Client: The target is an AMP-dependent synthetase and ligase from Nitrosopumilales: MLSYLNKKISDAASIAIPDDITGEAIVVFFVSDVSEKLPVSEISDYVAEKIGKLARPKLLFQLSDLPKTRTGKIMRRLLKSKLLGDDLGDLSSLENPDVLDEIEKLS

The starting nanobody, numbered sequentially, is: DVQLVESGGGVVQPGGSLRLSCVASGYTFSLAYMGWYRQAPGKEREKVAHIIVGGITGYADSAKGRFTISRDESKNTVYLQMNSLRPEDTAAYYCRAQPEYQIEGYWGQGTLVTVSS

Consultant: Every structure and binding effect here comes from computation rather than measurement.

Client: What happens in the first trial, with G54R in CDR2 and Y101F in CDR3?

Consultant: Predicted binding is essentially unchanged, so the starting design remains the running best. Gly54 only grazes the target's Pro18 to Asp20 loop, while arginine lies against Asp20 and Ile21. Phe101 keeps the tyrosine's contacts with target Arg56, Pro57 and Lys58, including the backbone hydrogen bond to Lys58, so the hydroxyl seems dispensable.

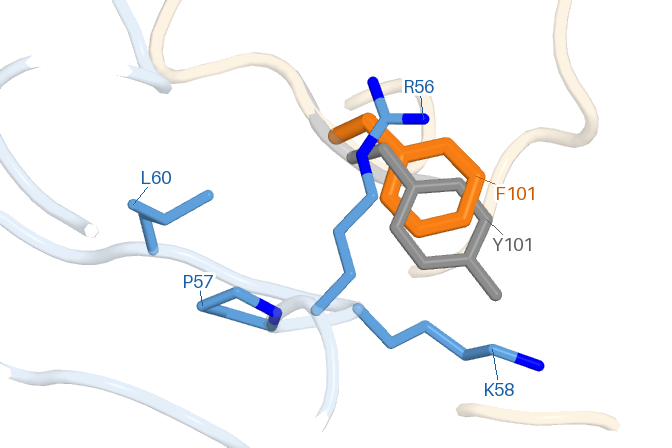
Y101F beside target Arg56, Pro57 and Lys58, with the old side chain gray, the new one orange and target residues blue. The close-ups each come from a single predicted structure, whose polar contacts are dashed; the text counts only contacts that most of the models share.

Client: What about R96I in CDR3?

Consultant: It ranks worse. Arg96 rests against the target's Ser107 and hydrogen-bonds to its backbone. With isoleucine, the complex cannot be placed reliably, perhaps because a short hydrophobic side chain offers that backbone no polar partner.

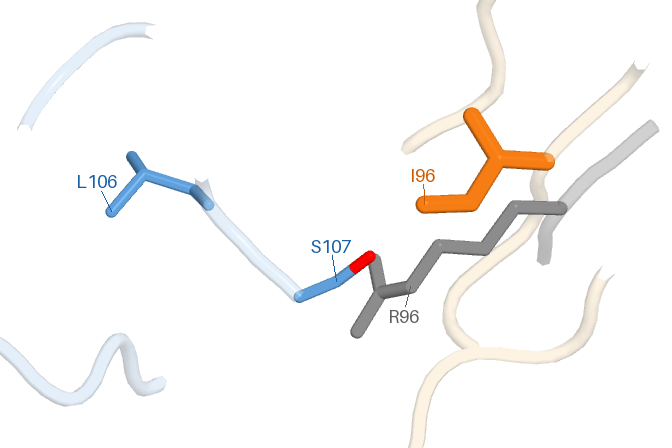
R96I with target Leu106 and Ser107.

Client: And G54F together with I103F in CDR3?

Consultant: Predicted binding is far weaker, with no dependable model of the complex. Ile103 sits in a hydrophobic patch formed by target Phe30, Leu38, Val40, Ile43 and Leu60. A rigid ring might crowd that patch, but the phenylalanine replacing Gly54 could equally be responsible.

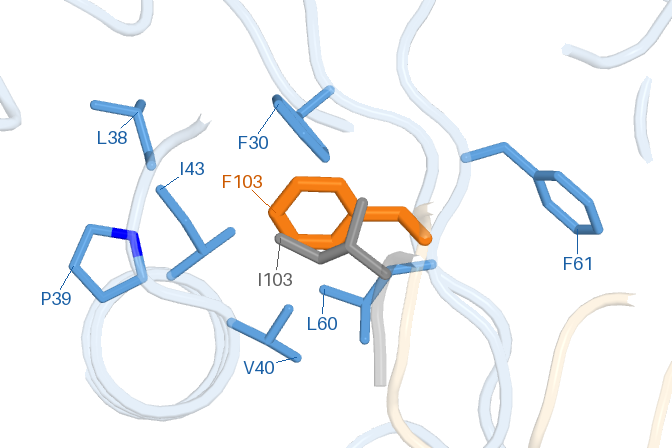
I103F among target Phe30, Leu38, Val40, Ile43 and Leu60.

Client: How does Y33T in CDR1 fare with Y59L in CDR2?

Consultant: The calculation strongly disfavors the pair and leaves the binding arrangement uncertain. The nanobody's Tyr33 lies against target Phe61, whereas its Tyr59 has no consistent contact. Losing an aromatic partner for Phe61 is a plausible cause, though neither mutation is tested alone.

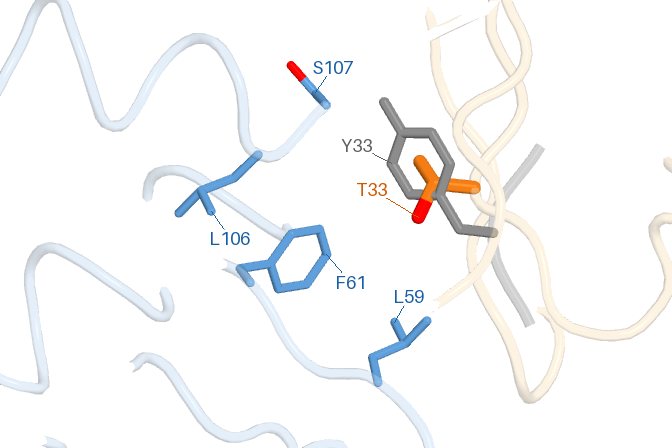
Y33T near target Leu59, Phe61, Leu106 and Ser107.

Client: What does Y59E do by itself?

Consultant: It ranks about level with the running best and is not kept. Neither tyrosine nor glutamate engages the target steadily, which may be why the charge is tolerated. Elsewhere, the nanobody's Val53 picks up a contact with target Asp19.

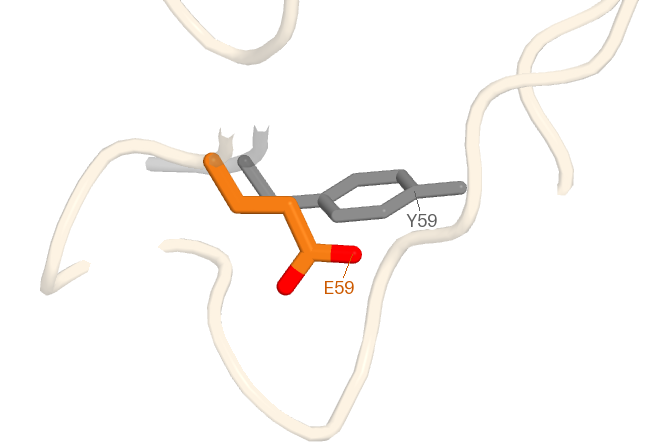
Y59E, with no target residue close enough to be drawn.

Client: And V53P in CDR2?

Consultant: Predicted binding stays about the same. Val53 touches target Ile17 and Lys58; proline meets Asp19 instead, and the nanobody's Ile52 also loses Ile17. The contacts alone don't explain why those losses cost so little.

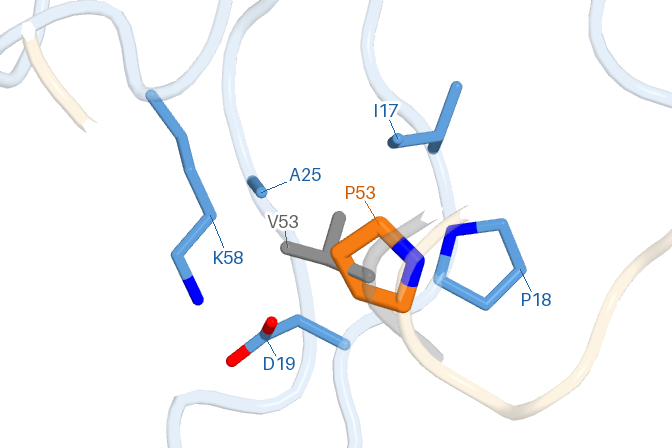
V53P with target Ile17, Asp19 and Lys58.

Client: Suppose CDR2 takes both I52F and I56A?

Consultant: That variant underperforms in silico. Ile52 nestles among target Ile17, Leu59 and Leu83, and Ile56 contacts Pro18 and Leu84. No trustworthy arrangement emerges afterward. Enlarging one side chain and trimming the other could each spoil the hydrophobic fit.

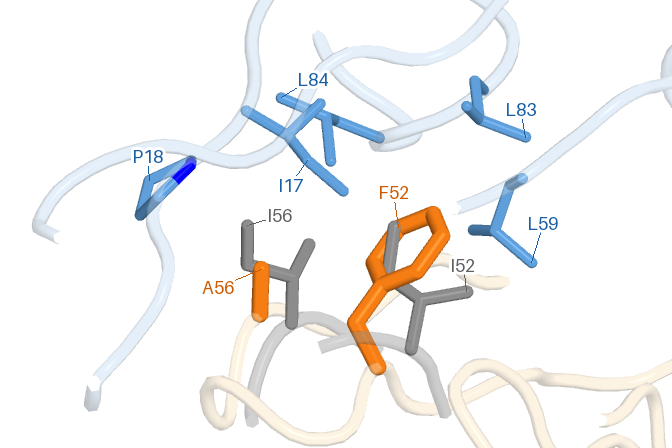
I52F and I56A with target Ile17, Pro18, Leu59, Leu83 and Leu84.

Client: What comes of A32Q in CDR1, paired with Y59L?

Consultant: Predicted binding is reduced, and the nanobody's placement becomes unclear. Ala32 sits against the target's Leu59, where a longer, polar glutamine may fit poorly. The nanobody's own position 59 has no regular contact to lose, but its leucine appears in both disfavored pairs and cannot be cleared.

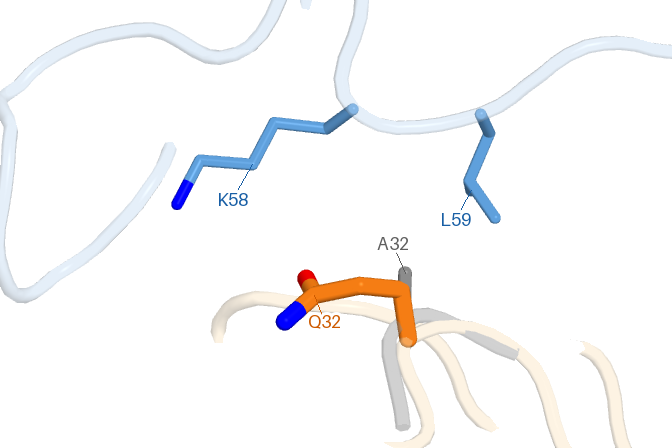
A32Q beside target Lys58 and Leu59.

Client: What about G58A in CDR2?

Consultant: It ranks far better and becomes the running best. Glycine makes no lasting contact, while alanine lightly brushes target Lys82, Leu83, Leu84 and Gly85, at the end of a helix. The nanobody's Ile56 gains target Ile17, and its Val53 loses target Lys58. These modest changes hardly explain so large an effect; the methyl group may fill a small gap or steady the nanobody's backbone.

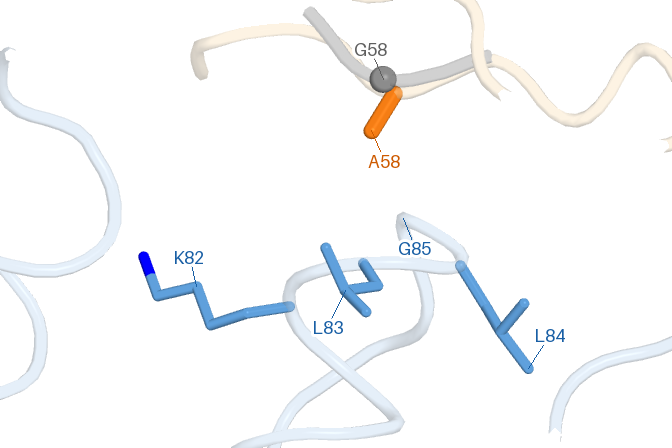
G58A next to target Lys82, Leu83, Leu84 and Gly85.

Client: With Ala58 carried forward, how do R96K and I103R fare?

Consultant: The calculation has no real preference, so neither is adopted. Arg96 now only skims target Leu106 and Ser107, whereas lysine hydrogen-bonds to the Leu106 backbone. Arg103 keeps the isoleucine's contact with target Phe30, gives up Val40 and Ile43, touches Lys37 and hydrogen-bonds to Gln62. New polar contacts may offset the lost hydrophobic ones.

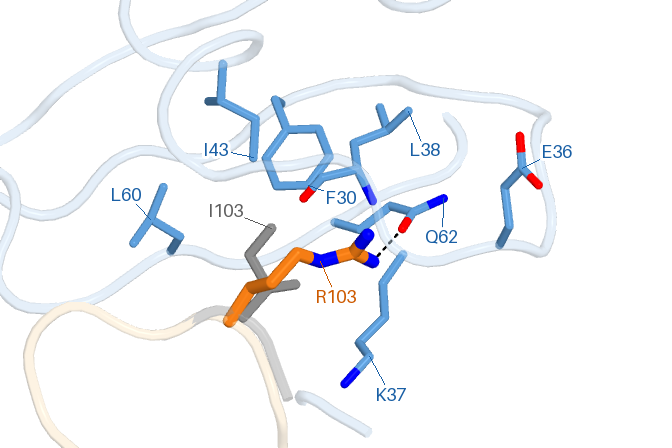
I103R with target Phe30, Lys37, Ile43 and Gln62.

Client: And Y33L combined with I56L?

Consultant: Predicted binding is much weaker. Leu33 still meets target Phe61 and adds Ser107, while Leu56 keeps Leu84 and trades Ile17 for Pro18. Despite small gains elsewhere, the nanobody's Ile52 loses target Ile17 and Leu59. The changed shapes may unsettle that hydrophobic cluster, although I can't assign the effect to either mutation.

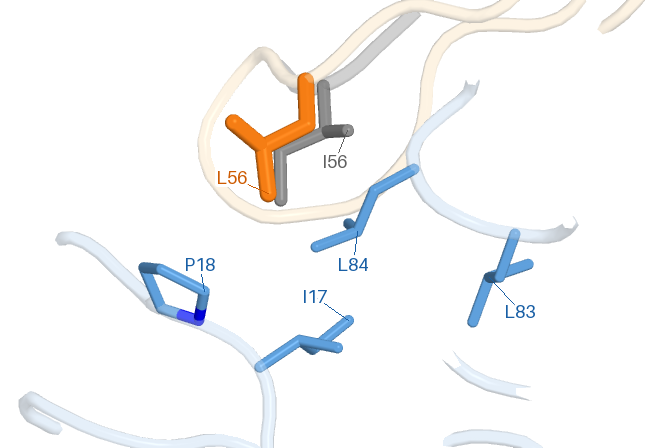
I56L near target Ile17, Pro18, Leu83 and Leu84.

Client: How about A32L with Q102E in CDR3?

Consultant: This pair ranks far worse and yields no credible complex. Ala32 contacts target Leu59, while Gln102 only just reaches Val40 and Leu60. Leucine, like glutamine earlier, may be too large at position 32, but a negative charge beside those hydrophobic residues could also hurt.

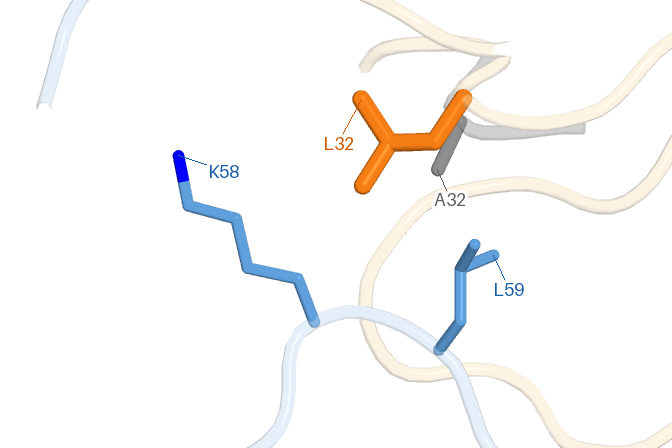
A32L beside target Lys58 and Leu59.

Client: What does I52D do?

Consultant: Predicted binding falls sharply, and the model cannot settle on a placement. Ile52 is surrounded by target Ile17, Leu59 and Leu83. Aspartate would remove hydrophobic surface and put a charge among side chains that cannot pair with it, which is probably costly.

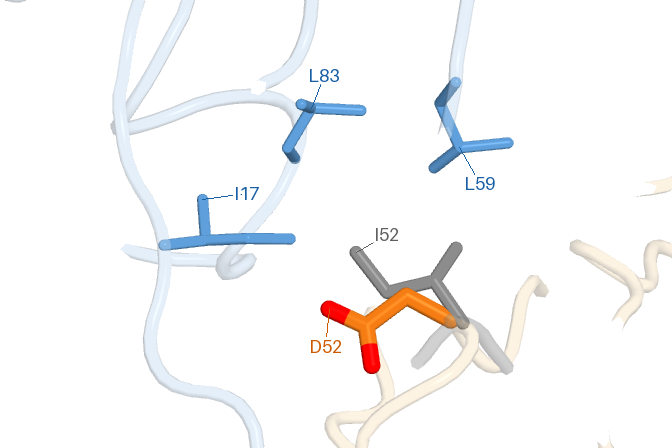
I52D laid onto the earlier design's pose, with target Ile17, Leu59 and Leu83.

Client: And I52F on its own?

Consultant: It underperforms badly in silico, again without a reliable structure. Phenylalanine is hydrophobic, yet it does not substitute for isoleucine against target Ile17, Leu59 and Leu83. Together with the aspartate result, that suggests the site needs the right size and shape as well as nonpolar chemistry.

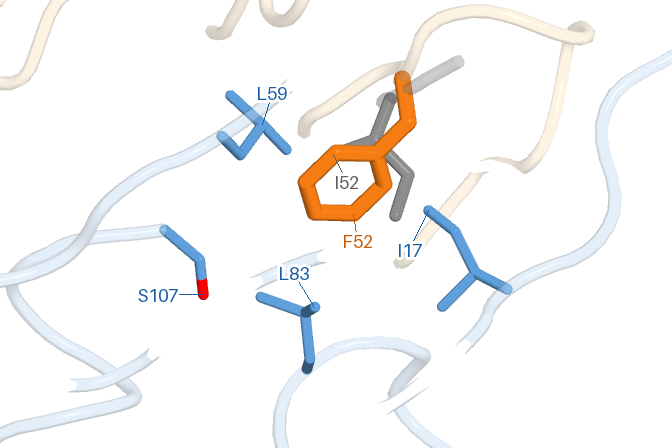
I52F among target Ile17, Leu59 and Leu83.

Client: What happens with A58R?

Consultant: The calculation heavily disfavors it, and how the variant would sit is unresolved. Alanine lies just within reach of the target's Lys82 to Gly85 stretch. I infer that there is room for a methyl group but not for a long, charged side chain.

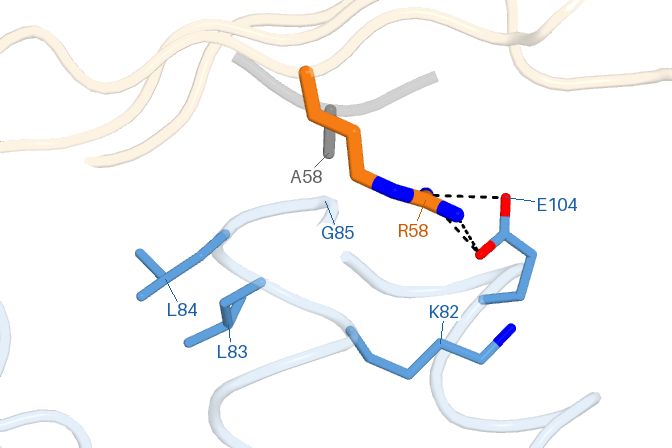
A58R with target Lys82 to Gly85 and Glu104.

Client: And A58G together with I103P?

Consultant: That ranks far worse than the running best. Pro103 keeps the isoleucine's contacts with target Phe30, Val40 and Ile43, while glycine loses the light touch on Lys82 to Gly85. Undoing G58A is the likely cause, given its earlier effect alone, though proline may also strain CDR3.

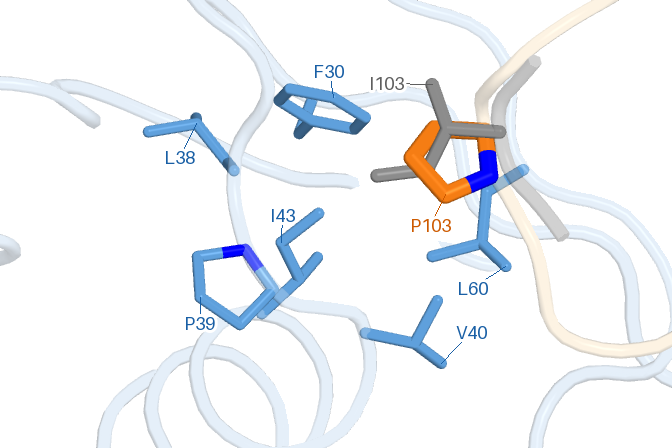
I103P near target Phe30, Val40 and Ile43.

Client: What about I56N with I103V?

Consultant: Predicted binding is improved, making this the running best. Asn56 gives up the isoleucine's contact with target Ile17, keeps Leu84 and hydrogen-bonds to the backbone of Pro18. Val103 retains target Phe30 but no longer reaches Val40 or Ile43. The nanobody's Lys47 also gains a salt bridge to target Glu104, and its Val53 meets Ala25. The new polar contacts may outweigh the lost packing, but neither mutation can be credited separately.

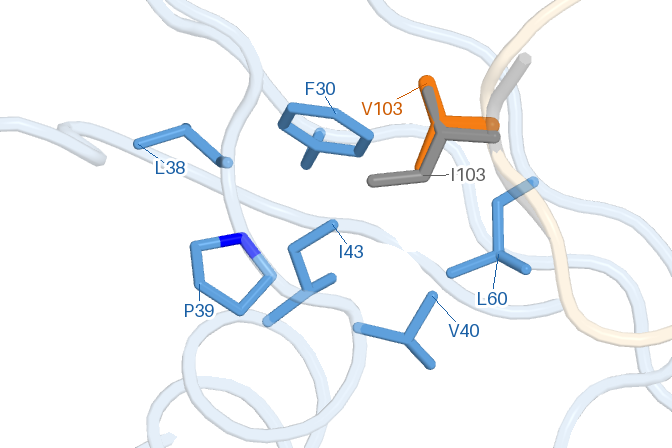
I103V with target Phe30, Val40 and Ile43.

Client: Which design comes out best overall?

Consultant: The one carrying I56N, G58A and I103V. It ranks far better than the start, and its interface is predicted with confidence. Its sequence is: DVQLVESGGGVVQPGGSLRLSCVASGYTFSLAYMGWYRQAPGKEREKVAHIIVGGNTAYADSAKGRFTISRDESKNTVYLQMNSLRPEDTAAYYCRAQPEYQVEGYWGQGTLVTVSS

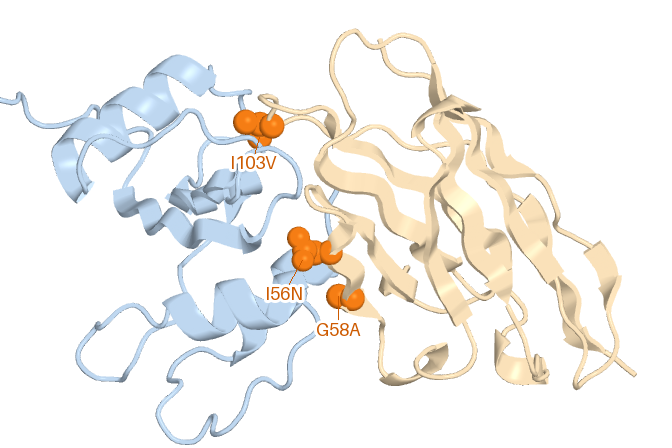
The whole final complex, with the target pale blue, the nanobody pale orange and the side chains that differ from the start as orange spheres.

Client: So what does this target want from a binder?

Consultant: The predictions favor a closely fitted CDR2: isoleucine at 52 against target Ile17, Leu59 and Leu83, and alanine at 58 beside the helix end. His50 and Asn56 supply hydrogen bonds to the backbones of target Leu83 and Pro18. In CDR1, the favored design keeps small Ala32 against target Leu59 and aromatic Tyr33 against Phe61, though both positions are tested only in pairs.

In CDR3, Gln98 and Tyr101 hydrogen-bond to the backbones of target Leu60 and Lys58, and phenylalanine appears to serve at 101 too. Position 96 seems to suit a long, basic side chain, while 103 can meet target Phe30 with isoleucine, valine or even arginine. The nanobody's Glu44, Lys47 and Glu104 form salt bridges with the target's Lys105, Glu104 and Lys37, respectively.

The predictions argue against aspartate or phenylalanine at nanobody position 52, glycine or arginine at 58, and isoleucine at 96. More tentatively, they discourage enlarging Ala32 or removing the ring of Tyr33.